Target, an anti-sigma factor antagonist from Streptomyces: MGSDPKADPTTMHPAQNTDTATPSGPRTVLTLTGALDMDTCPRVTVTTDTLTLDGNTLVLDLSAVTFMDSSGLNMLLTLRNRAEAEQGTLELRGLPGQVLRLLDITGTRDLFILAP

Starting design, a 94-residue minibinder: PSAFDEIMELFEKALKNGGLIVERSQLSPKQREIIREIKKLAGVKVEVDDEYVELNYDPEYGFEFKFKIKGKPDMTFTLSFSEEFLEKILKELD

Folding the sequences together gives this model.
């Protein structure tokens, strides 16, 4: 396992998925139910504030979400930005049609990683 | 038996039953310690309801530990581990 000079100082390859050789940390899935709006998003944010995202993947499972508005989208964007700042990853899973449409209308769909 | 073997015993039961909801009282002291350490390694600081843990296996994401979040019935928290990663981290409890 010694040092790997080709991975070392000058690896500028396009996003090749060679990182799968490193054991990944746990996958943390937070499943949300109901509406994501001004009344509910603070509760989600309090919960996600308690999670360590450094080197981890957080998956938000939205399959049981019945409605999302601009407050919910802002929460997702804030969490995405935080994950990037903490060297972690945010993935979304199970996007209902209404949520997908909101992301499309706002032009934000490509900002999120969609988990299978 | 290793920490890994202890936790695999639970997952074997989960597979036979199509999932397993285990009350805290049904867990051995070693199994409780393993689950506590798994939550720590995932960086979980949220208060979970320790009364039950739900165990499942997902062919794509691996071994799953599902917890309810205390006071938040609209949210559940699931930790997923590959077999290799779970074995690696549990080796330190041996």
């Amino acid at each position: 396992m010694g040092s790997d000079p080709k991975a070392d100082p000058t690896t500028m390859h396009p996003a090749q998925n060679t990182d799968t050789a490193t054991p990944s940390g746990p996958r943390t899935v937070l499943t949300l139910t109901g509406a994501l709006d001004m009344d509910t998003c603070p509760r989600v944010t309090v919960t996600t504030d308690t999670l360590t995202l450094d080197g981890n993947t957080l998956v938000l499972d939205l399959s049981a979400v019945t409605f999302m508005d601009s407050s919910g989208l802002n929460m997702l964007l804030t969490l995405r930005n935080r994950a990037e700042a903490e060297q972690g990853t945010l993935e979304l899973r199970g996007l209902p049609g209404q949520v997908l449409r909101l992301l499309d209308i706002t032009g934000t769909r490509d900002l999120f990683i969609l988990a299978p | 038996p290793s920490a890994f073997d202890e936790i695999m015993e639970l997952f074997e039961k989960a597979l036979k039953n199509g999932g397993l909801i285990v009350e805290r009282s049904q867990l051995s002291p070693k199994q409780r310690e393993i689950i506590r350490e798994i939550k720590k390694l995932a960086g979980v600081k949220v208060e979970v309801d320790d009364e039950y843990v739900e165990l499942n296996y997902d062919p794509e994401y691996g071994f799953e530990f599902k917890f309810k979040i205390k006071g938040k019935p609209d949210m559940t928290f699931t930790l997923s581990f590959s077999e290799e990663f779970l074995e690696k981290i549990l080796k330190e409890l041996d």

The site centers on a target strand, Arg27 to Leu32, and the helix carrying Arg43, Val44 and Thr47. Binder residues Asp74 to Ser80 run along that strand, pairing with it and the adjoining Thr33 through backbone hydrogen bonds. All structures and binding effects described here are computed predictions, not laboratory measurements. Each candidate changes the binder and is compared with the reference, the best design so far.

What does Phe85Asp do in the binder's third helix?

Result: The candidate ranks about level with the start. Phe85 lies against target Ser24, Gly25 and Pro26, whereas aspartate only grazes Gly25. The ring's contacts appear dispensable, but the change is not kept.

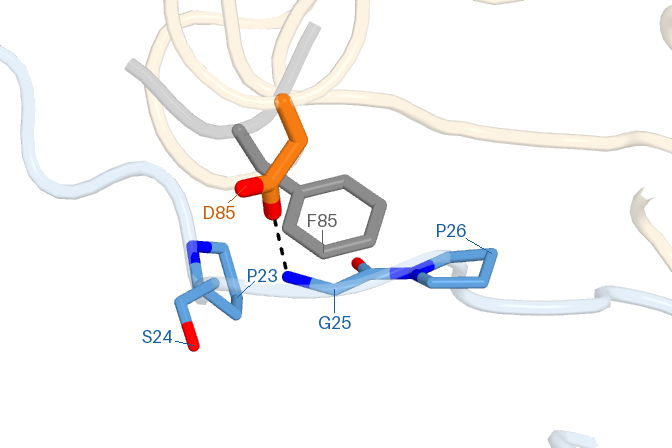
Phe85Asp, with the old side chain gray, the new one orange and target Pro23 to Pro26 blue. Only one of the repeated predictions is pictured each time, with dashes for its possible hydrogen bonds; the description keeps to bonds found in a majority of the models.

How does the longer acid, Phe85Glu, compare?

Result: It is also neutral by the score. Glutamate brushes target Ser24 to Pro26, and binder Glu60 loses its packing against target Pro116, with no evident cost.

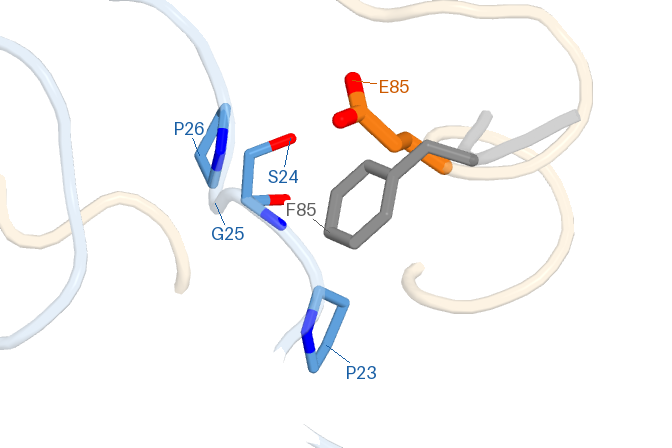
Phe85Glu beside target Pro23 to Pro26.

What follows from combining Ala42Lys in the second helix with Phe77Ala in the pairing strand?

Result: The pair is computed to be unfavorable. In the reference, Phe77 rests on target Thr28 and Leu51 and Ala42 sits at the edge of contact, but the candidate cannot be placed reliably. Lost packing or crowding by lysine could be responsible.

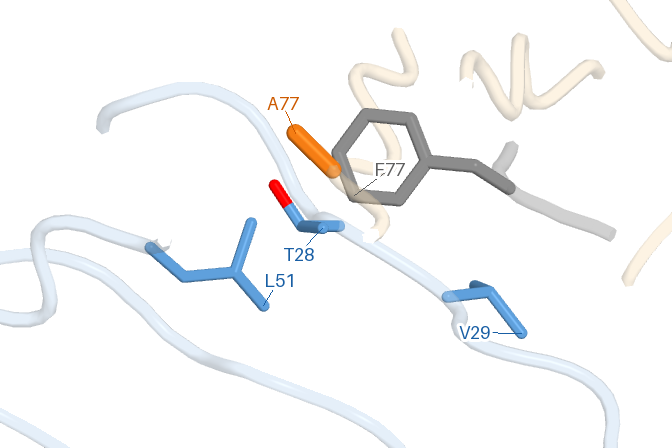
Phe77Ala, overlaid on the reference pose, with target Thr28, Val29 and Leu51.

How do Lys72Gln in a loop and Thr76Arg in the strand fare together?

Result: The ranking hardly moves. Gln72 still meets target Arg43 but lacks lysine's hydrogen bond to Thr47. Arg76 keeps the backbone bond to target Thr31, which needs no particular side chain. Binder Met75 and Thr78 also lose packing against target Arg43 and Val29, respectively.

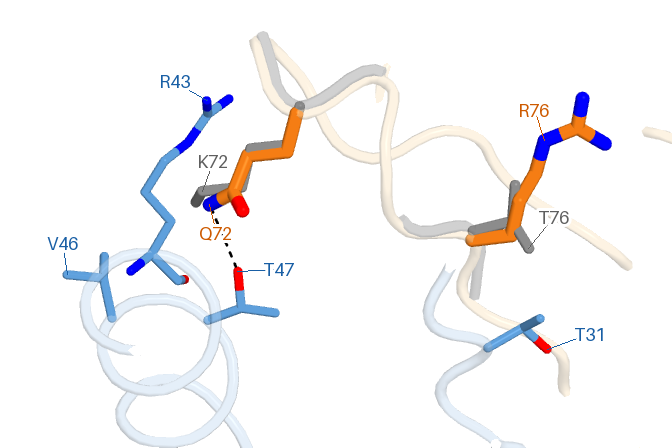
Lys72Gln and Thr76Arg with target Thr31, Arg43, Val46 and Thr47.

What happens with Lys45Gln in a loop and Thr78Val in the strand?

Result: This candidate underperforms in silico. Thr78 had both a backbone bond and packing with target Val29, while Lys45 lightly touched target Thr50 and Thr52. No dependable bound arrangement emerges afterward, and neither change can be blamed alone.

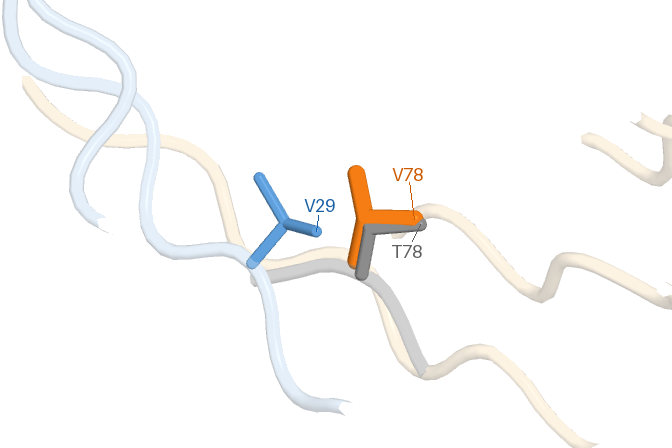
Thr78Val beside target Val29.

What is the effect of Phe77Ile?

Result: It ranks far higher and becomes the reference. Isoleucine keeps the contact with target Thr28 and gives up the one with Leu51. Binder Glu60 and Thr78 lose packing too, so added contact does not explain the gain. A plausible inference is that isoleucine, whose beta-branched shape suits strands, fits here better than a bulky ring while supplying hydrophobic surface that alanine lacks.

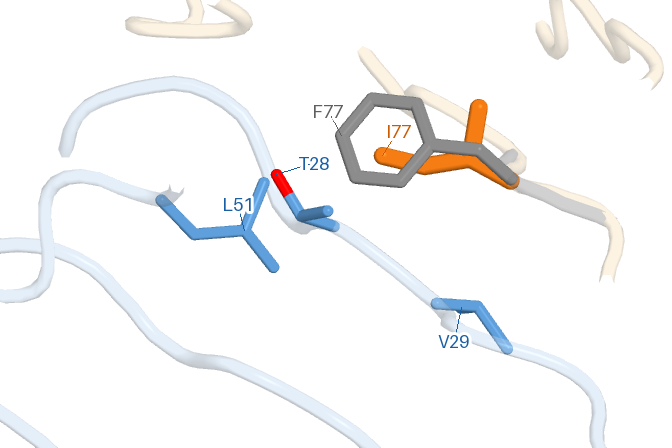
Phe77Ile with target Thr28, Val29 and Leu51.

With Ile77 in place, what do Glu60Pro and Leu79Phe do?

Result: The calculation is indifferent to the pair. On the strand, phenylalanine leans on target Thr28 as leucine did, and the loop proline loses only a faint contact with target Pro116. The larger ring finds no new partner.

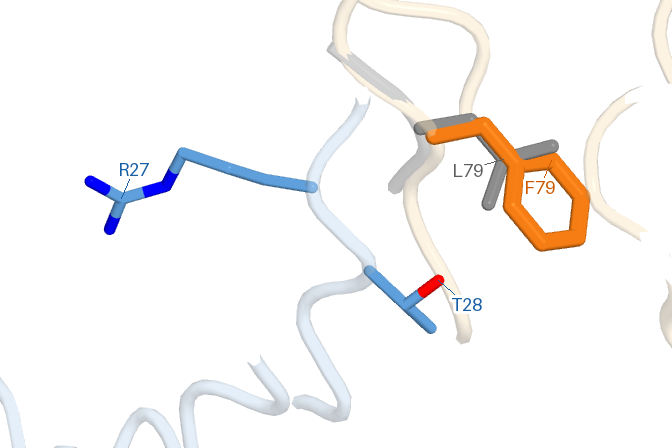
Leu79Phe beside target Arg27 and Thr28.

How does Thr78Ile perform?

Result: It is inferior by the score. The backbone bond to target Val29 persists, and isoleucine adds packing against that residue, so the contacts do not account for the decline. Both this change and the earlier Thr78Val remove a hydroxyl, which may point to a preference for polarity here.

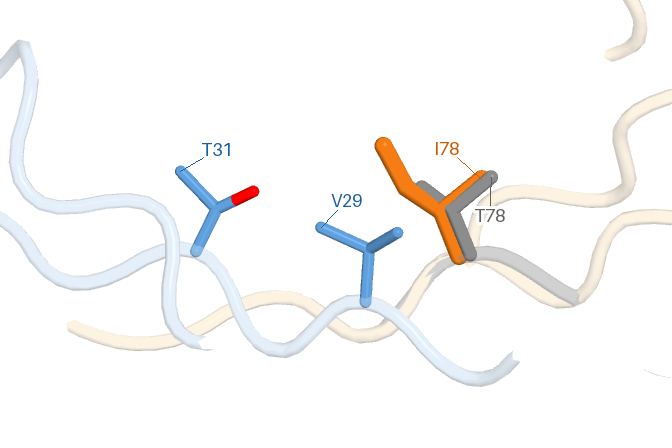
Thr78Ile with target Val29 and Thr31.

What does Glu60Val do in its loop?

Result: The candidate roughly ties with the reference. Glutamate only skims target Pro116 and valine has no lasting contact, suggesting that this position lies outside the working interface.

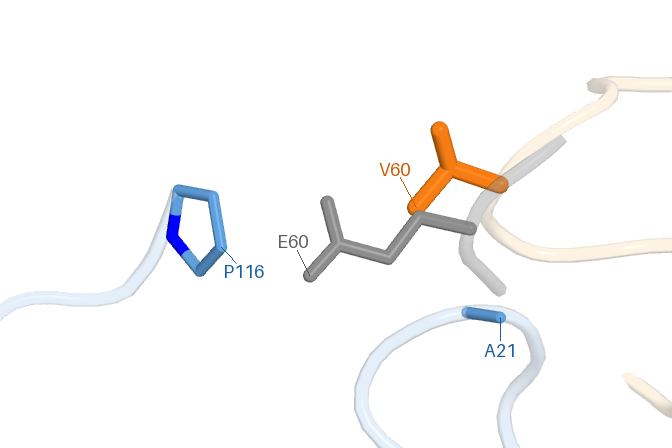
Glu60Val with target Ala21 and Pro116.

What comes of Met75Ser in the pairing strand?

Result: It is strongly disfavored by the calculation. Methionine reaches between the target's strand and helix, touching Leu30, Leu32, Arg43, Val44 and Thr47. With serine, the model finds no trustworthy placement for the binder. A short polar side chain probably leaves this largely nonpolar pocket empty, removing an anchor.

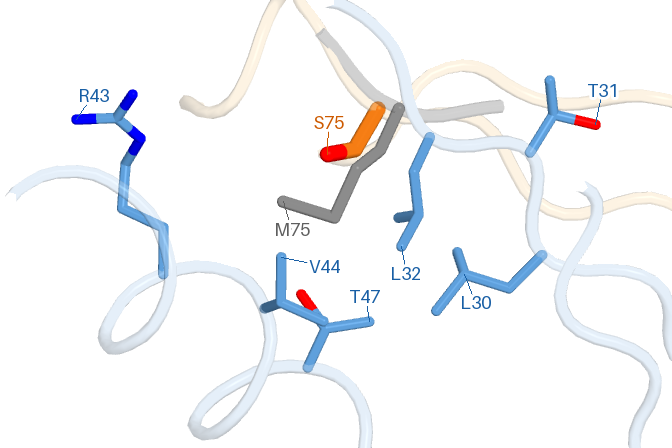
Met75Ser among target Leu30, Leu32, Arg43, Val44 and Thr47.

How does Ala42Ile fare in the second helix?

Result: It ranks lower. Alanine's glancing contacts with target Pro26, Thr28 and Asn56 give way to similarly light ones with Leu51 and Thr52. Taken with the candidate carrying Ala42Lys, this suggests limited room for a large side chain.

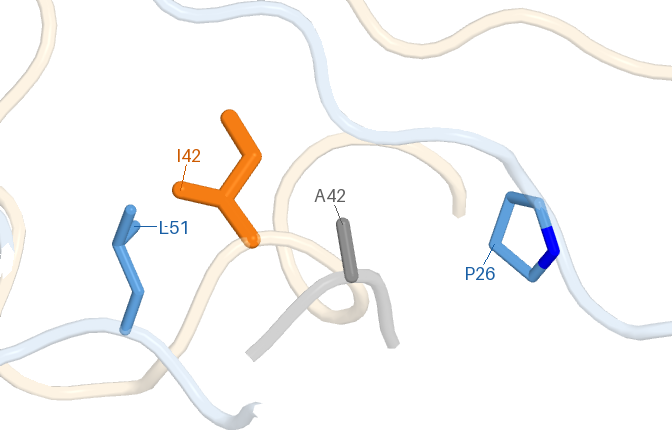
Ala42Ile with target Pro26 and Leu51.

What happens when Ile69Gln in a loop accompanies Phe81Asn in the strand?

Result: The candidate underperforms by a wide margin in silico. The binder adopts a different pose. Phe81 had rested on target Pro26, whereas Asn81 merely brushes target Thr22 and Pro23, and Gln69 loses isoleucine's slight contacts with target Leu30 and Thr47. Losing hydrophobic surface is a likely cause, though the two effects cannot be separated.

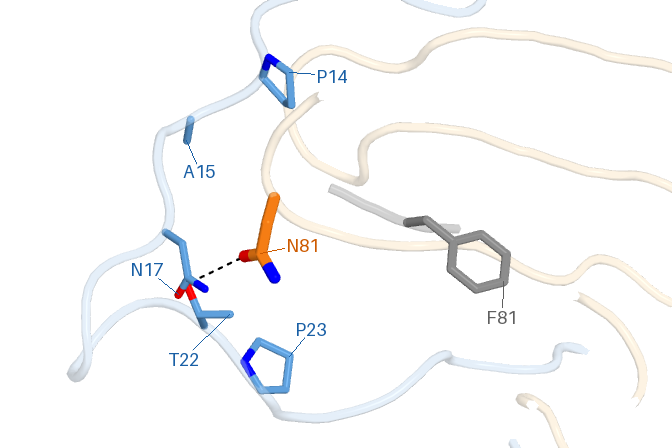
Phe81Asn, with the reference binder overlaid on the candidate's pose, near target Pro14, Ala15, Asn17, Thr22 and Pro23.

What does a charge on the strand, Leu79Glu, bring?

Result: It is computed to be neutral. Glutamate keeps the packing against target Thr28 and adds a hydrogen bond to it, while binder Val46 gains contact with target Leu51. The cost of partly burying a charge may offset these additions, and Leu79 stays.

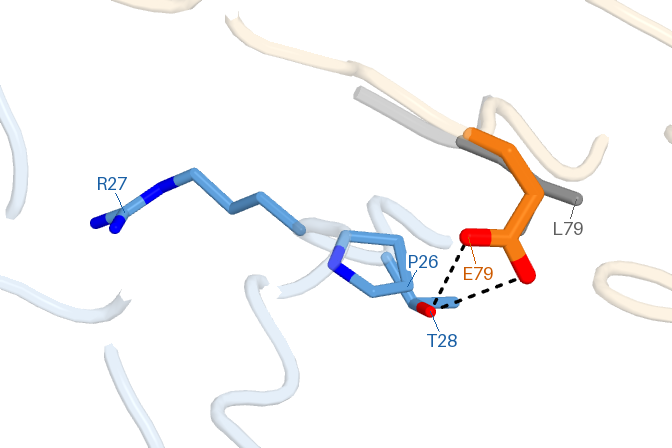
Leu79Glu beside target Pro26, Arg27 and Thr28.

Where does Thr78Asn rank?

Result: It ranks alongside the reference. Asparagine preserves the backbone bond to target Val29. Its tolerance, set against the valine and isoleucine candidates, supports the inference that a polar side chain suits this position.

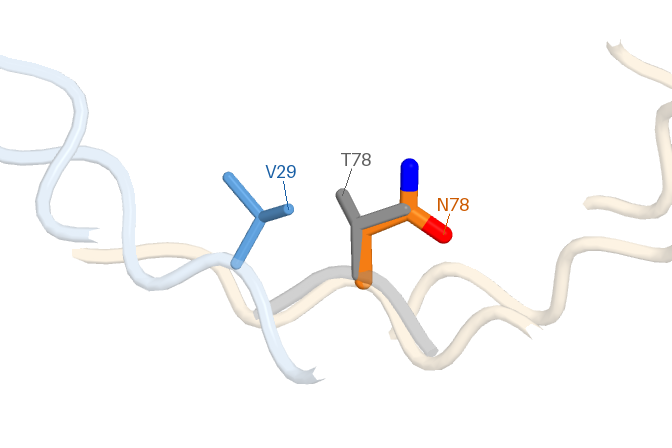
Thr78Asn beside target Val29.

What is the effect of Ser80Ile, farther along the strand?

Result: It outperforms the reference in silico and is carried forward with Ile77. The backbone bond to target Arg27 remains, and the new side chain reaches target Val29. Added nonpolar contact and isoleucine's preference for strands may both contribute.

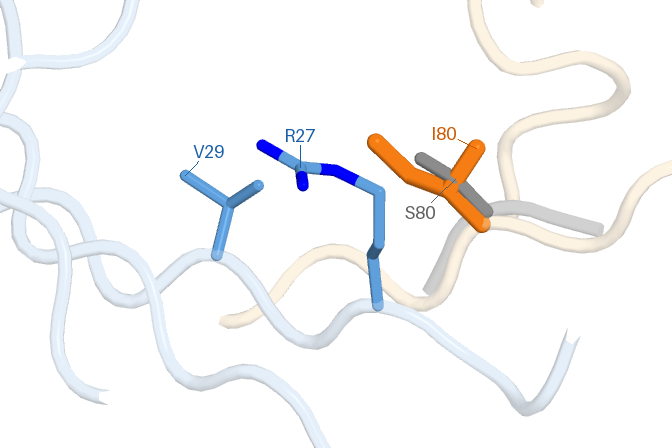
Ser80Ile with target Arg27 and Val29.

How do Leu41His in the second helix and Lys45Asn in the following loop perform together?

Result: The pair is favored by the calculation, and both changes join the reference. Histidine, like leucine, only grazes target Pro26. Lys45 in the preceding reference packs against target Thr50 and shares a backbone-to-backbone hydrogen bond with it, while Asn45 keeps the packing and also bonds to that residue's backbone. A short amide may suit this spot at the end of the target helix, but neither change is tested alone.

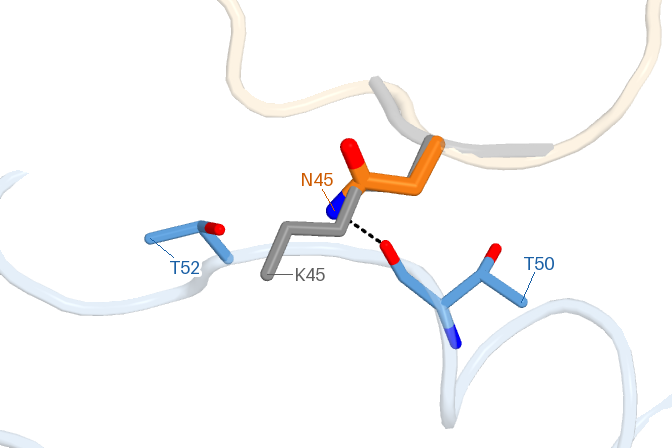
Lys45Asn with target Thr50 and Thr52.

What does Phe85Gln do on this background?

Result: The ranking is essentially unchanged, so Phe85 stays. Glutamine trades packing against target Pro26 for a hydrogen bond to the backbone of target Ser24. As with the two acids, the position appears permissive.

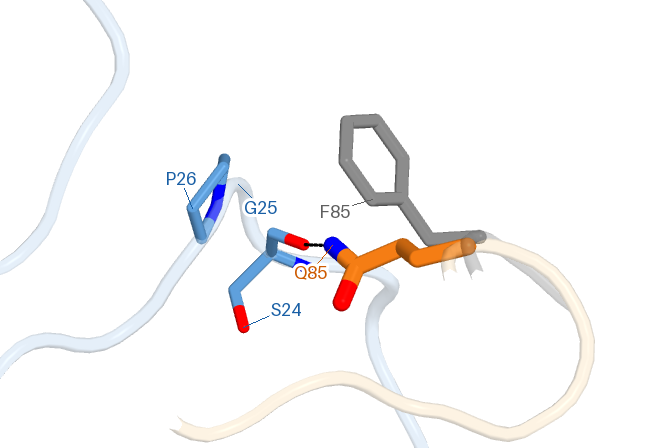
Phe85Gln beside target Ser24, Gly25 and Pro26.

The best design carries Leu41His, Lys45Asn, Phe77Ile and Ser80Ile: PSAFDEIMELFEKALKNGGLIVERSQLSPKQREIIREIKKHAGVNVEVDDEYVELNYDPEYGFEFKFKIKGKPDMTITLIFSEEFLEKILKELD

It ranks far above the start, and its interface is predicted with confidence. In this model Ile80 lies against target Arg27, and binder Gly43 forms a backbone hydrogen bond with target Thr52.

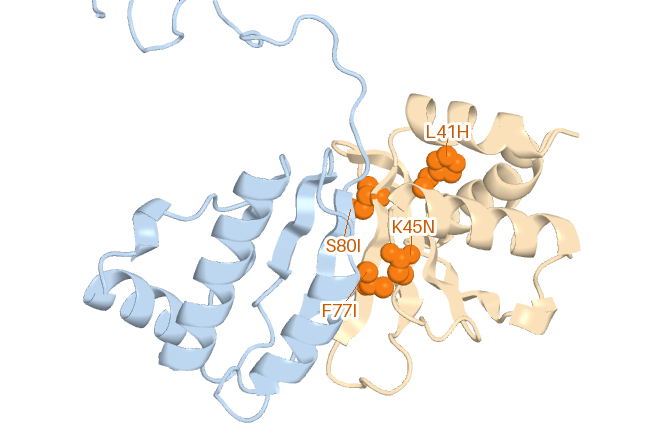
The whole final complex, with the target pale blue, the binder pale orange and side chains that differ from the start as orange spheres.

For this target, the predictions favor a binder strand that pairs with the backbone of target Arg27, Val29, Thr31 and Thr33, with binder Asp74 forming a salt bridge to target Arg43. On the binder, they favor a long hydrophobic side chain, Met75, between the target's strand and helix, and branched hydrophobic residues at 77 and 80. Position 78 appears to suit a polar residue and position 42 a small one. His41 with Asn45 is favored as a pair, as is keeping Ile69 and Phe81 hydrophobic, while positions 60, 79 and 85 tolerate varied chemistry. The predictions argue against a small polar residue at 75, bulk at 42 and a hydrophobic residue at 78, and against assuming that an extra contact makes a better design.